The target is the bacterial phosphocarrier protein HPr.

Target sequence: MVSRIIEITNKSGLHVRPAARLSKAAEHCSSKVEIVYEGTVINAKSLLNIVSKAIAKGTEVELRCTGTNEEEDLEYMAEAFQNLE

Starting nanobody, numbered sequentially along the chain: QVQLQESGGGLVQAGGSLRLSCKASGIGSSDFDATWYRQAPGKERELVALIMDDGYALTVDSVKGRFTISRDNVQNTVYLEMNNLKPEDTAVYYCNAQLDYDTPIYWGQGTQVTVSS

Co-folded model of the target and the binder:
């Protein structure tokens, strides 16, 4: 398991479209991809899970990847977070 | 000057139905995504349903089969049709919307739904 702290910088946070982009990116990963927010573990492959917490701009979350390609998937997902705008 | 107005709440007996509306004004297109949340007294706000601008819609498991989210792109209105209502559905229902990735999320003021036993 590898992880990185990500600050949410896009204006809408993880609303429907940013969440859909993240879940689509996560589905391309072979790793288990999780977003940890205030002790809650969110399945990043689930659009409903991402939207459920209404995570806002300025929030820090932990991005976790677990699997054979976890380091590559972590970088891929971190880049996806940077391109939500 | 985007504004969201919820309507359609009220008092209904268990087993009854209500249709909530969320009208978006001040937008020039139907390119927005919307969600419905609800909050009961003393509880955290919870997601109920979402719908994307292309009509793709999802509802949470607790209301699956009873609630349907839909949209009318001519009227820029999102609906939550609630059937077989239960007392645990009692809450203030809020819609929100995002017009694109680079705008803030807009919230309505909420509409009260009360389901009596």
């Amino acid at each position: 398991m590898v992880s990185r702290i990500i600050e949410i910088t896009n204006k809408s946070g993880l609303h429907v479209r940013p969440a859909a982009r993240l879940s689509k990116a996560a589905e391309h990963c072979s790793s288990k991809v999780e977003i940890v927010y205030e002790g809650t573990v969110i399945n990043a492959k689930s659009l409903l899970n991402i939207v459920s917490k209404a995570i806002a701009k300025g929030t820090e979350v932990e991005l976790r990847c677990t699997g054979t390609n976890e380091e590559e998937d972590l970088e891929y997902m971190a880049e996806a977070f940077q391109n939500l705008e | 000057q985007v504004q969201l107005q919820e309507s359609g709440g009220g008092l209904v007996q268990a087993g009854g139905s209500l249709r909530l509306s969320c009208k978006a004004s001040g937008i020039g297109s139907s390119d927005f995504d919307a969600t419905w949340y609800r909050q009961a007294p003393g509880k955290e706000r919870e997601l109920v349903a979402l719908i994307m601008d292309d009509g793709y819609a999802l509802t949470v498991d607790s209301v699956k089969g009873r609630f349907t989210i839909s949209r009318d792109n001519v009227q820029n209105t999102v609906y939550l049709e609630m059937n077989n209502l239960k007392p645990e559905d009692t809450a203030v229902y809020y819609c929100n919307a995002q017009l694109d990735y680079d705008t803030p999320i807009y919230w309505g003021q909420g509409t009260q739904v009360t389901v009596s036993s």

Every structure and outcome here is a computed prediction, and none comes from a measurement.

The first variant carries L50V in CDR2 and I105S in CDR3, and predicted binding is essentially unchanged. Binder L50 rests against a hydrophobic patch formed by HPr V16, L47, L48 and V51, of which the shorter valine retains V16 and L48. Serine at 105 gives up the isoleucine's packing against target S12 and H15 and only grazes H15. The thinner packing seems tolerated but brings no gain, so the starting design remains the parent sequence.

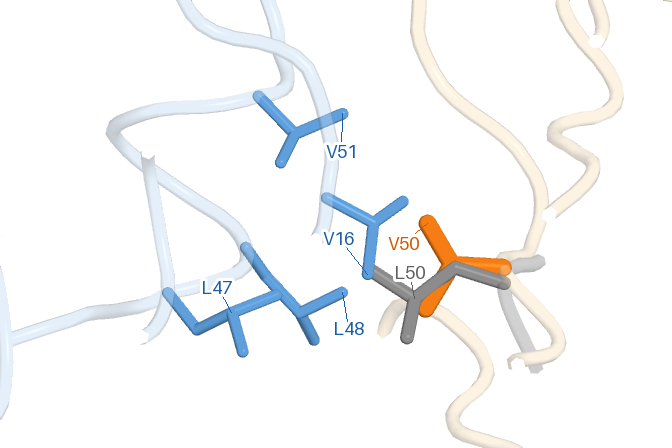
L50V beside HPr V16, L47, L48 and V51, with the old side chain in gray, the new one in orange and target residues in blue. These views use one predicted model apiece and draw its polar contacts as dashes; the text follows the consensus of the predictions, so the two can differ.

D102N and I105P, both in CDR3, have a large positive predicted effect. Binder D102 forms a salt bridge with HPr K11 but also lies near the like charge of HPr E85. The neutral asparagine hydrogen-bonds to K11 through its backbone and plausibly relieves that repulsion. Proline keeps the packing against target S12 and H15 and may stiffen the loop. Elsewhere, binder Y101 gains a hydrogen bond to target R17 and leaves E85, binder W107 settles against target A54, and binder Q98 loses its hydrogen bond to H15. Neither substitution can be credited alone, and both enter the parent sequence.

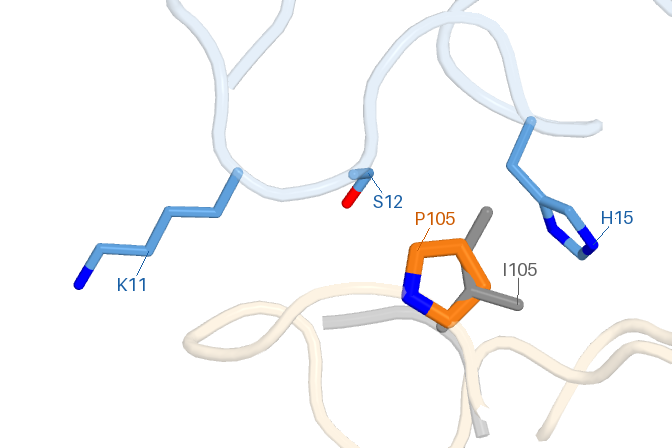
I105P with HPr K11, S12 and H15.

With D33N in CDR1 and D53T in CDR2, predicted binding is sharply reduced. In the parent sequence both aspartates form salt bridges with HPr R17. The variant cannot be placed reliably on the target, so its contacts are unknown, but removing negative charge around the arginine is a likely cause. Both aspartates stay.

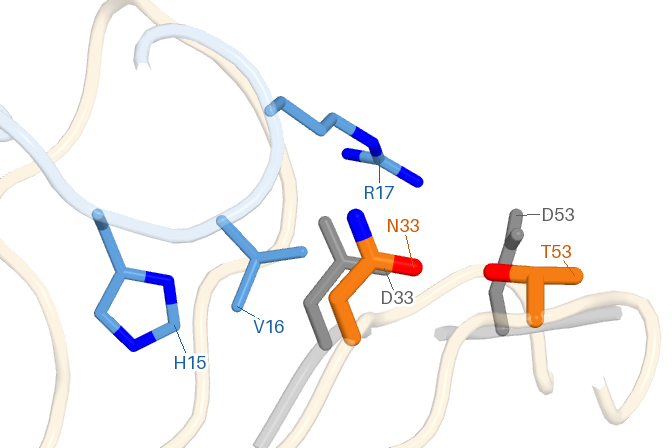
D33N and D53T near HPr H15, V16 and R17.

The CDR3 pair A97I and N102A has a strongly negative predicted effect and is dropped. Binder A97 lightly touches HPr H15, whereas isoleucine finds no consistent contact. A102 only brushes target K11, without the earlier backbone hydrogen bond. The hydrogen bonds from binder Q98 to target S12 and from binder Y101 to target R17 also disappear, although binder D31 gains a salt bridge with R17. Changes this widespread suggest a shifted loop.

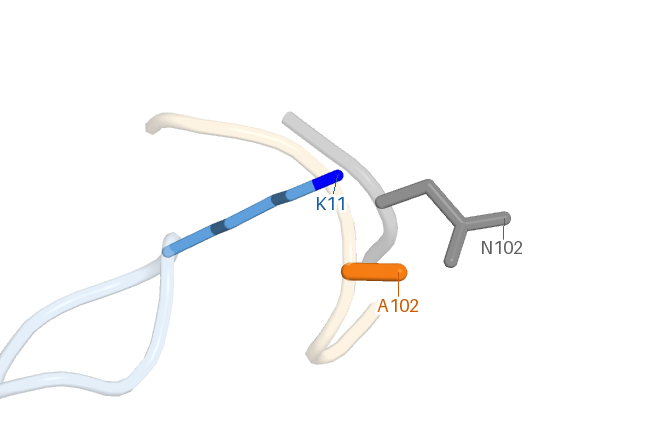
N102A next to HPr K11.

Q98N with N102S reduces predicted binding. The shorter amide at 98 still lies against HPr H15 but loses the hydrogen bond and packing with S12, and serine at 102 lacks the backbone bond to target K11. Binder Y101 trades its hydrogen bond to target R17 for backbone pairing with K11 and S12. The backbone of binder L99 now bonds to R17, while binder P105 comes away from H15. The new bonds apparently do not make up for the losses, and the parent sequence stands.

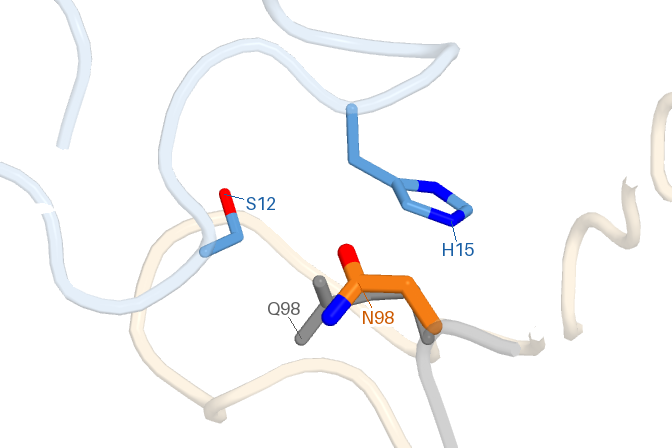
Q98N with HPr S12 and H15.

For L50N in CDR2 with P104W in CDR3, the predicted effect is strongly negative, and neither is kept. No dependable bound arrangement emerges. Asparagine would put a polar amide against the hydrophobic HPr patch that accepts leucine or valine, and tryptophan adds considerable bulk where proline only skims target K11. Either could be responsible.

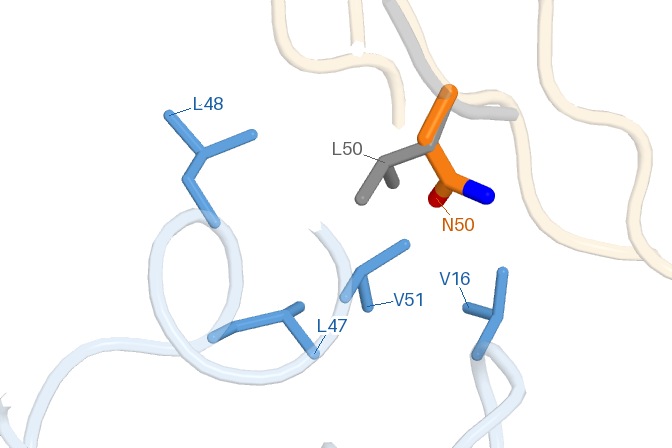
L50N with HPr V16, L47, L48 and V51, the variant overlaid on the earlier design's pose.

A97S and T103S leave predicted binding about the same. Binder residue 97 grazes HPr H15 as either alanine or serine, and residue 103 goes from faint contact with target K11 and S12 to faint contact with K11 alone. These small changes at peripheral CDR3 positions appear to matter little, and they are not carried forward.

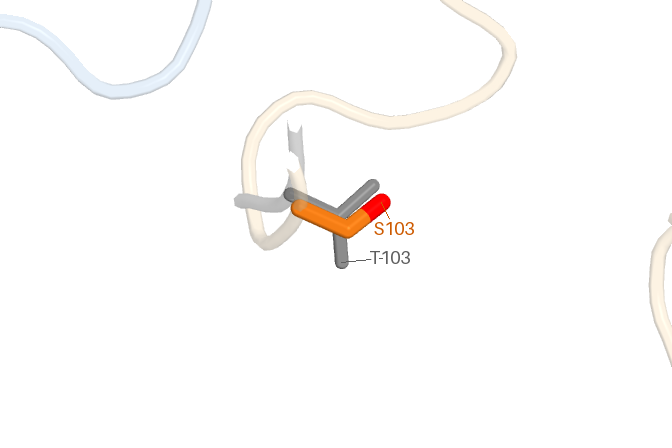
T103S, with no HPr residue near enough to be drawn.

Predicted binding is greatly reduced by D33F in CDR1 together with N96K in CDR3. In the parent sequence, D33 sits against HPr V16 and pairs with the charge of R17, while N96 hydrogen-bonds to HPr H15. The variant has no reliable pose to inspect. Phenylalanine cannot form the salt bridge, and a long, positive lysine may fit poorly near H15 and R17. Both are discarded.

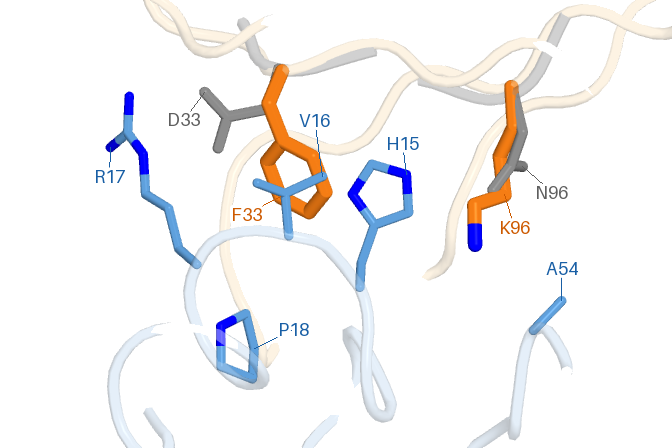
D33F and N96K among HPr H15, V16, R17, P18 and A54, the variant overlaid on the earlier design's pose.

Combining Q98G and Y101F in CDR3 improves predicted binding. Glycine gives up the glutamine's hydrogen bond to HPr S12 and most of its contact with H15. Binder Y101 packs against and hydrogen-bonds to target R17, whereas F101 nestles among target R17, P18, R21, L84 and E85 and pairs its backbone with that of K11 and S12. Binder D31 gains a salt bridge with R17, and the backbones of binder L99 and D100 bond to R17 and S12 respectively, while binder N102 loses its bond to K11. Glycine may let the loop bend so that the less polar ring seats more fully, though their effects are not separated. This variant becomes the parent sequence.

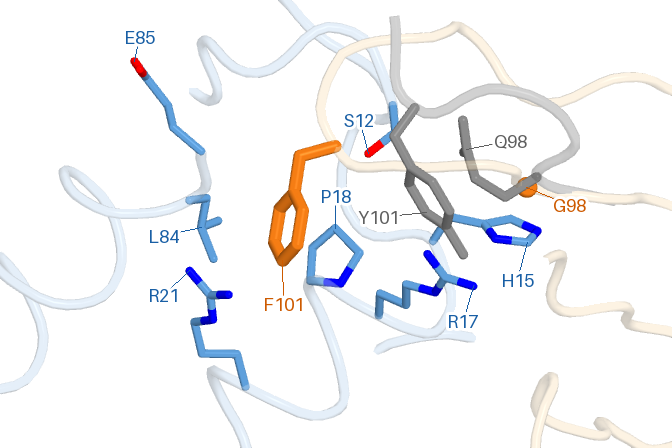
Y101F and Q98G with HPr S12, H15, R17, P18, R21, L84 and E85, the earlier binder overlaid on the variant's pose.

D100E plus P105R, also in CDR3, gives a large negative predicted effect. E100 loses the backbone hydrogen bond to HPr S12 and just reaches R17, and R105 keeps the proline's packing on target H15 but not on S12. The salt bridges from binder D31 to target R17 and from binder E44 to target K53 are lost, D31 making a backbone hydrogen bond instead. Framework Y37 also loses its bond to the backbone of target V51. The whole binder may have tilted, and the parent sequence is retained.

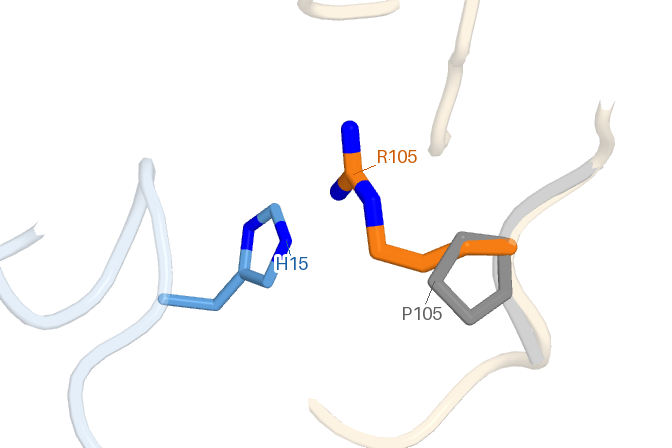
P105R beside HPr H15, the earlier binder overlaid on the variant's pose.

In CDR1, D33Y and A34L reduce predicted binding substantially and are set aside. Tyrosine still lies against HPr V16 and R17 but cannot supply the salt bridge, and leucine at 34 loses the alanine's slight touch on V16. This suggests that packing at 33 is no replacement for charge, although the larger residue at 34 may contribute.

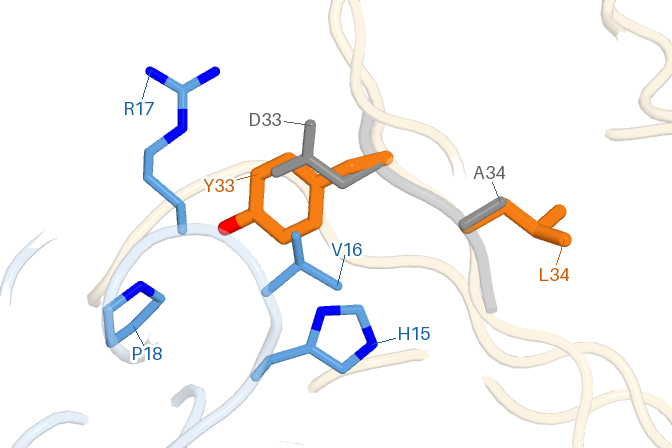
D33Y and A34L near HPr H15, V16, R17 and P18.

The predicted effect of T35S in CDR1 with L58F in CDR2 is strongly negative. Serine, like threonine, skims HPr H15, V16 and V51, and phenylalanine, like leucine, rests on HPr L47 and L48. Binder D33 loses its packing against target R17, but the contacts do not explain so large a drop. Neither substitution is kept.

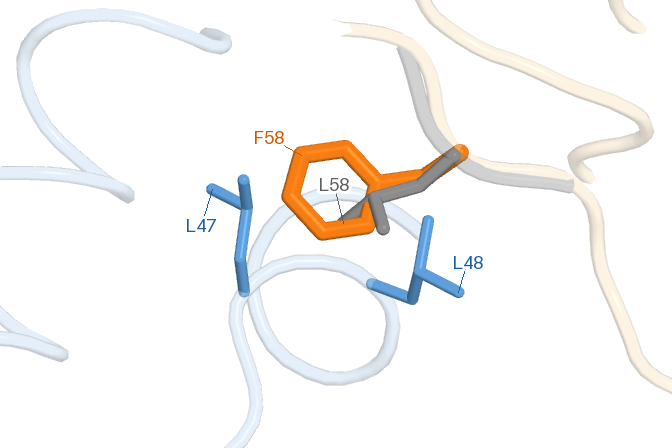
L58F against HPr L47 and L48.

When A97H is paired with N102D, predicted binding is reduced. Histidine grazes HPr H15 as alanine does, and aspartate at 102 adds only faint contacts with target N10 and S12 to the one with K11. The restored negative charge forms no salt bridge here and may be costly, but the contacts give no clear cause. The parent sequence stays as it is.

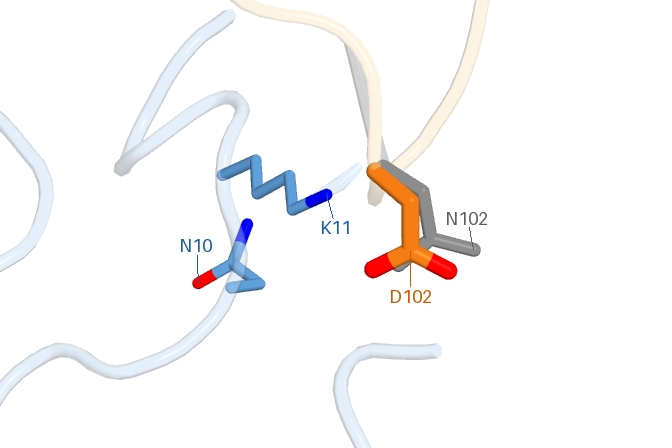
N102D with HPr N10 and K11.

A variant with D53Q and A97H shows greatly reduced predicted binding and is not adopted. Its position on HPr is uncertain. Glutamine removes the charge that binder D53 offers to target R17, while A97 has only a marginal contact with target H15 to lose. Since A97H also appears in the preceding, less damaging variant, the lost salt bridge is the likelier cause.

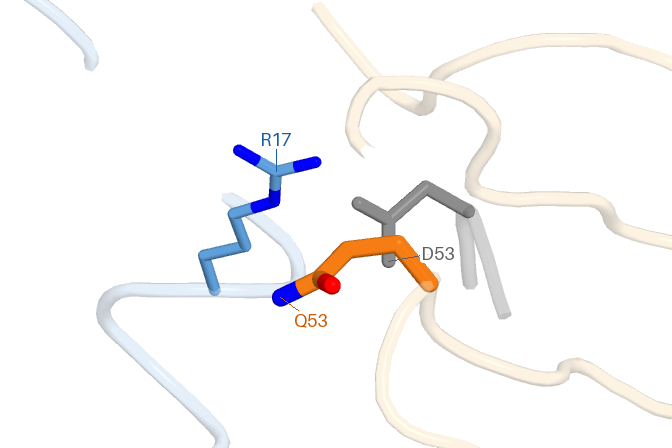
D53Q beside HPr R17.

D33Y with T35A has a strongly negative predicted effect, and no trustworthy complex is obtained. Tyrosine again removes an acidic partner of HPr R17, and alanine trims a side chain lying close to target H15, V16 and V51. The result fits a need for aspartate at 33, though that position is not changed in isolation. The parent sequence is kept.

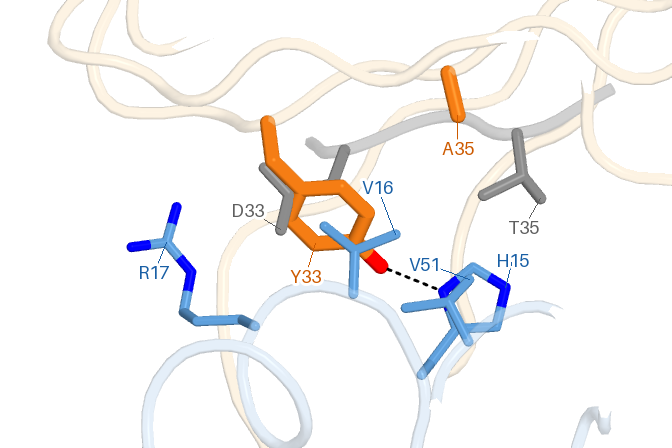
D33Y and T35A with HPr H15, V16, R17 and V51.

With A97Y and D100G in CDR3, predicted binding is improved. The direct contacts hardly change: tyrosine only brushes HPr H15, and glycine keeps the backbone hydrogen bond to HPr S12. Nearby, binder N102 gains a hydrogen bond to the backbone of target K11, and the backbones of binder N102 and T103 bond to S12, while binder L99 loses its bond to target R17. Glycine may help the loop follow the target more closely, or tyrosine may support its shape. Both are carried forward.

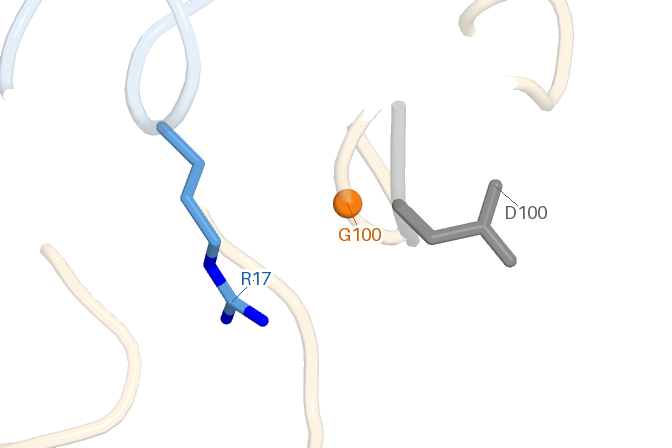
D100G near HPr R17.

This variant is the best overall, with predicted binding greatly improved over the start and a confidently modelled interface. It carries A97Y, Q98G, D100G, Y101F, D102N and I105P, all in CDR3.

Final sequence: QVQLQESGGGLVQAGGSLRLSCKASGIGSSDFDATWYRQAPGKERELVALIMDDGYALTVDSVKGRFTISRDNVQNTVYLEMNNLKPEDTAVYYCNYGLGFNTPPYWGQGTQVTVSS

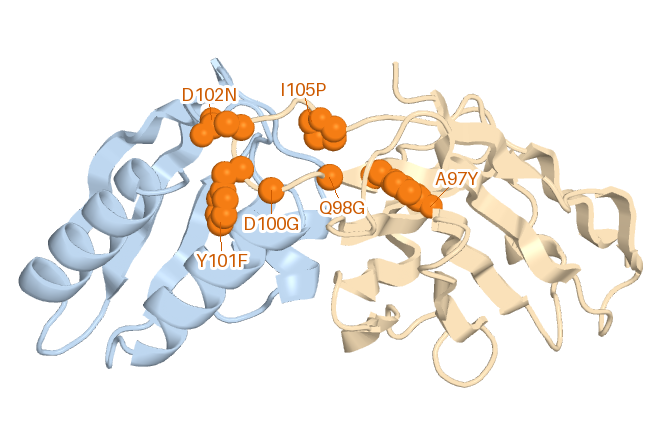
The whole final complex, with HPr in pale blue, the binder in pale orange and side chains that differ from the start as orange spheres.

The predictions favor a binder that surrounds HPr R17 with acidic side chains, here D31, D33 and D53. They also favor aliphatic side chains, here binder L47, L50, M52 and L58, over the target patch of V16, L47, L48 and V51, with valine tolerated at binder position 50. Polar contacts complete this surface: binder N96 with target H15, binder Y37 with the backbone of target V51, and binder E44 with target K53.

In CDR3, the favored combination is glycine at 98 and 100, phenylalanine at 101, neutral asparagine at 102 and proline at 105, with room for tyrosine at 97. This loop hydrogen-bonds to HPr N10, K11 and S12, largely through its backbone, and sets the F101 ring among HPr R17, P18, R21, L84 and E85. Because the substitutions come in pairs, individual roles remain inferences. With that caution, the predictions argue against removing the charge at binder 33 or 53, placing a polar residue at 50, introducing a positive one at 96 or 105, returning aspartate to 102, or combining an aromatic ring at 58 with serine at 35.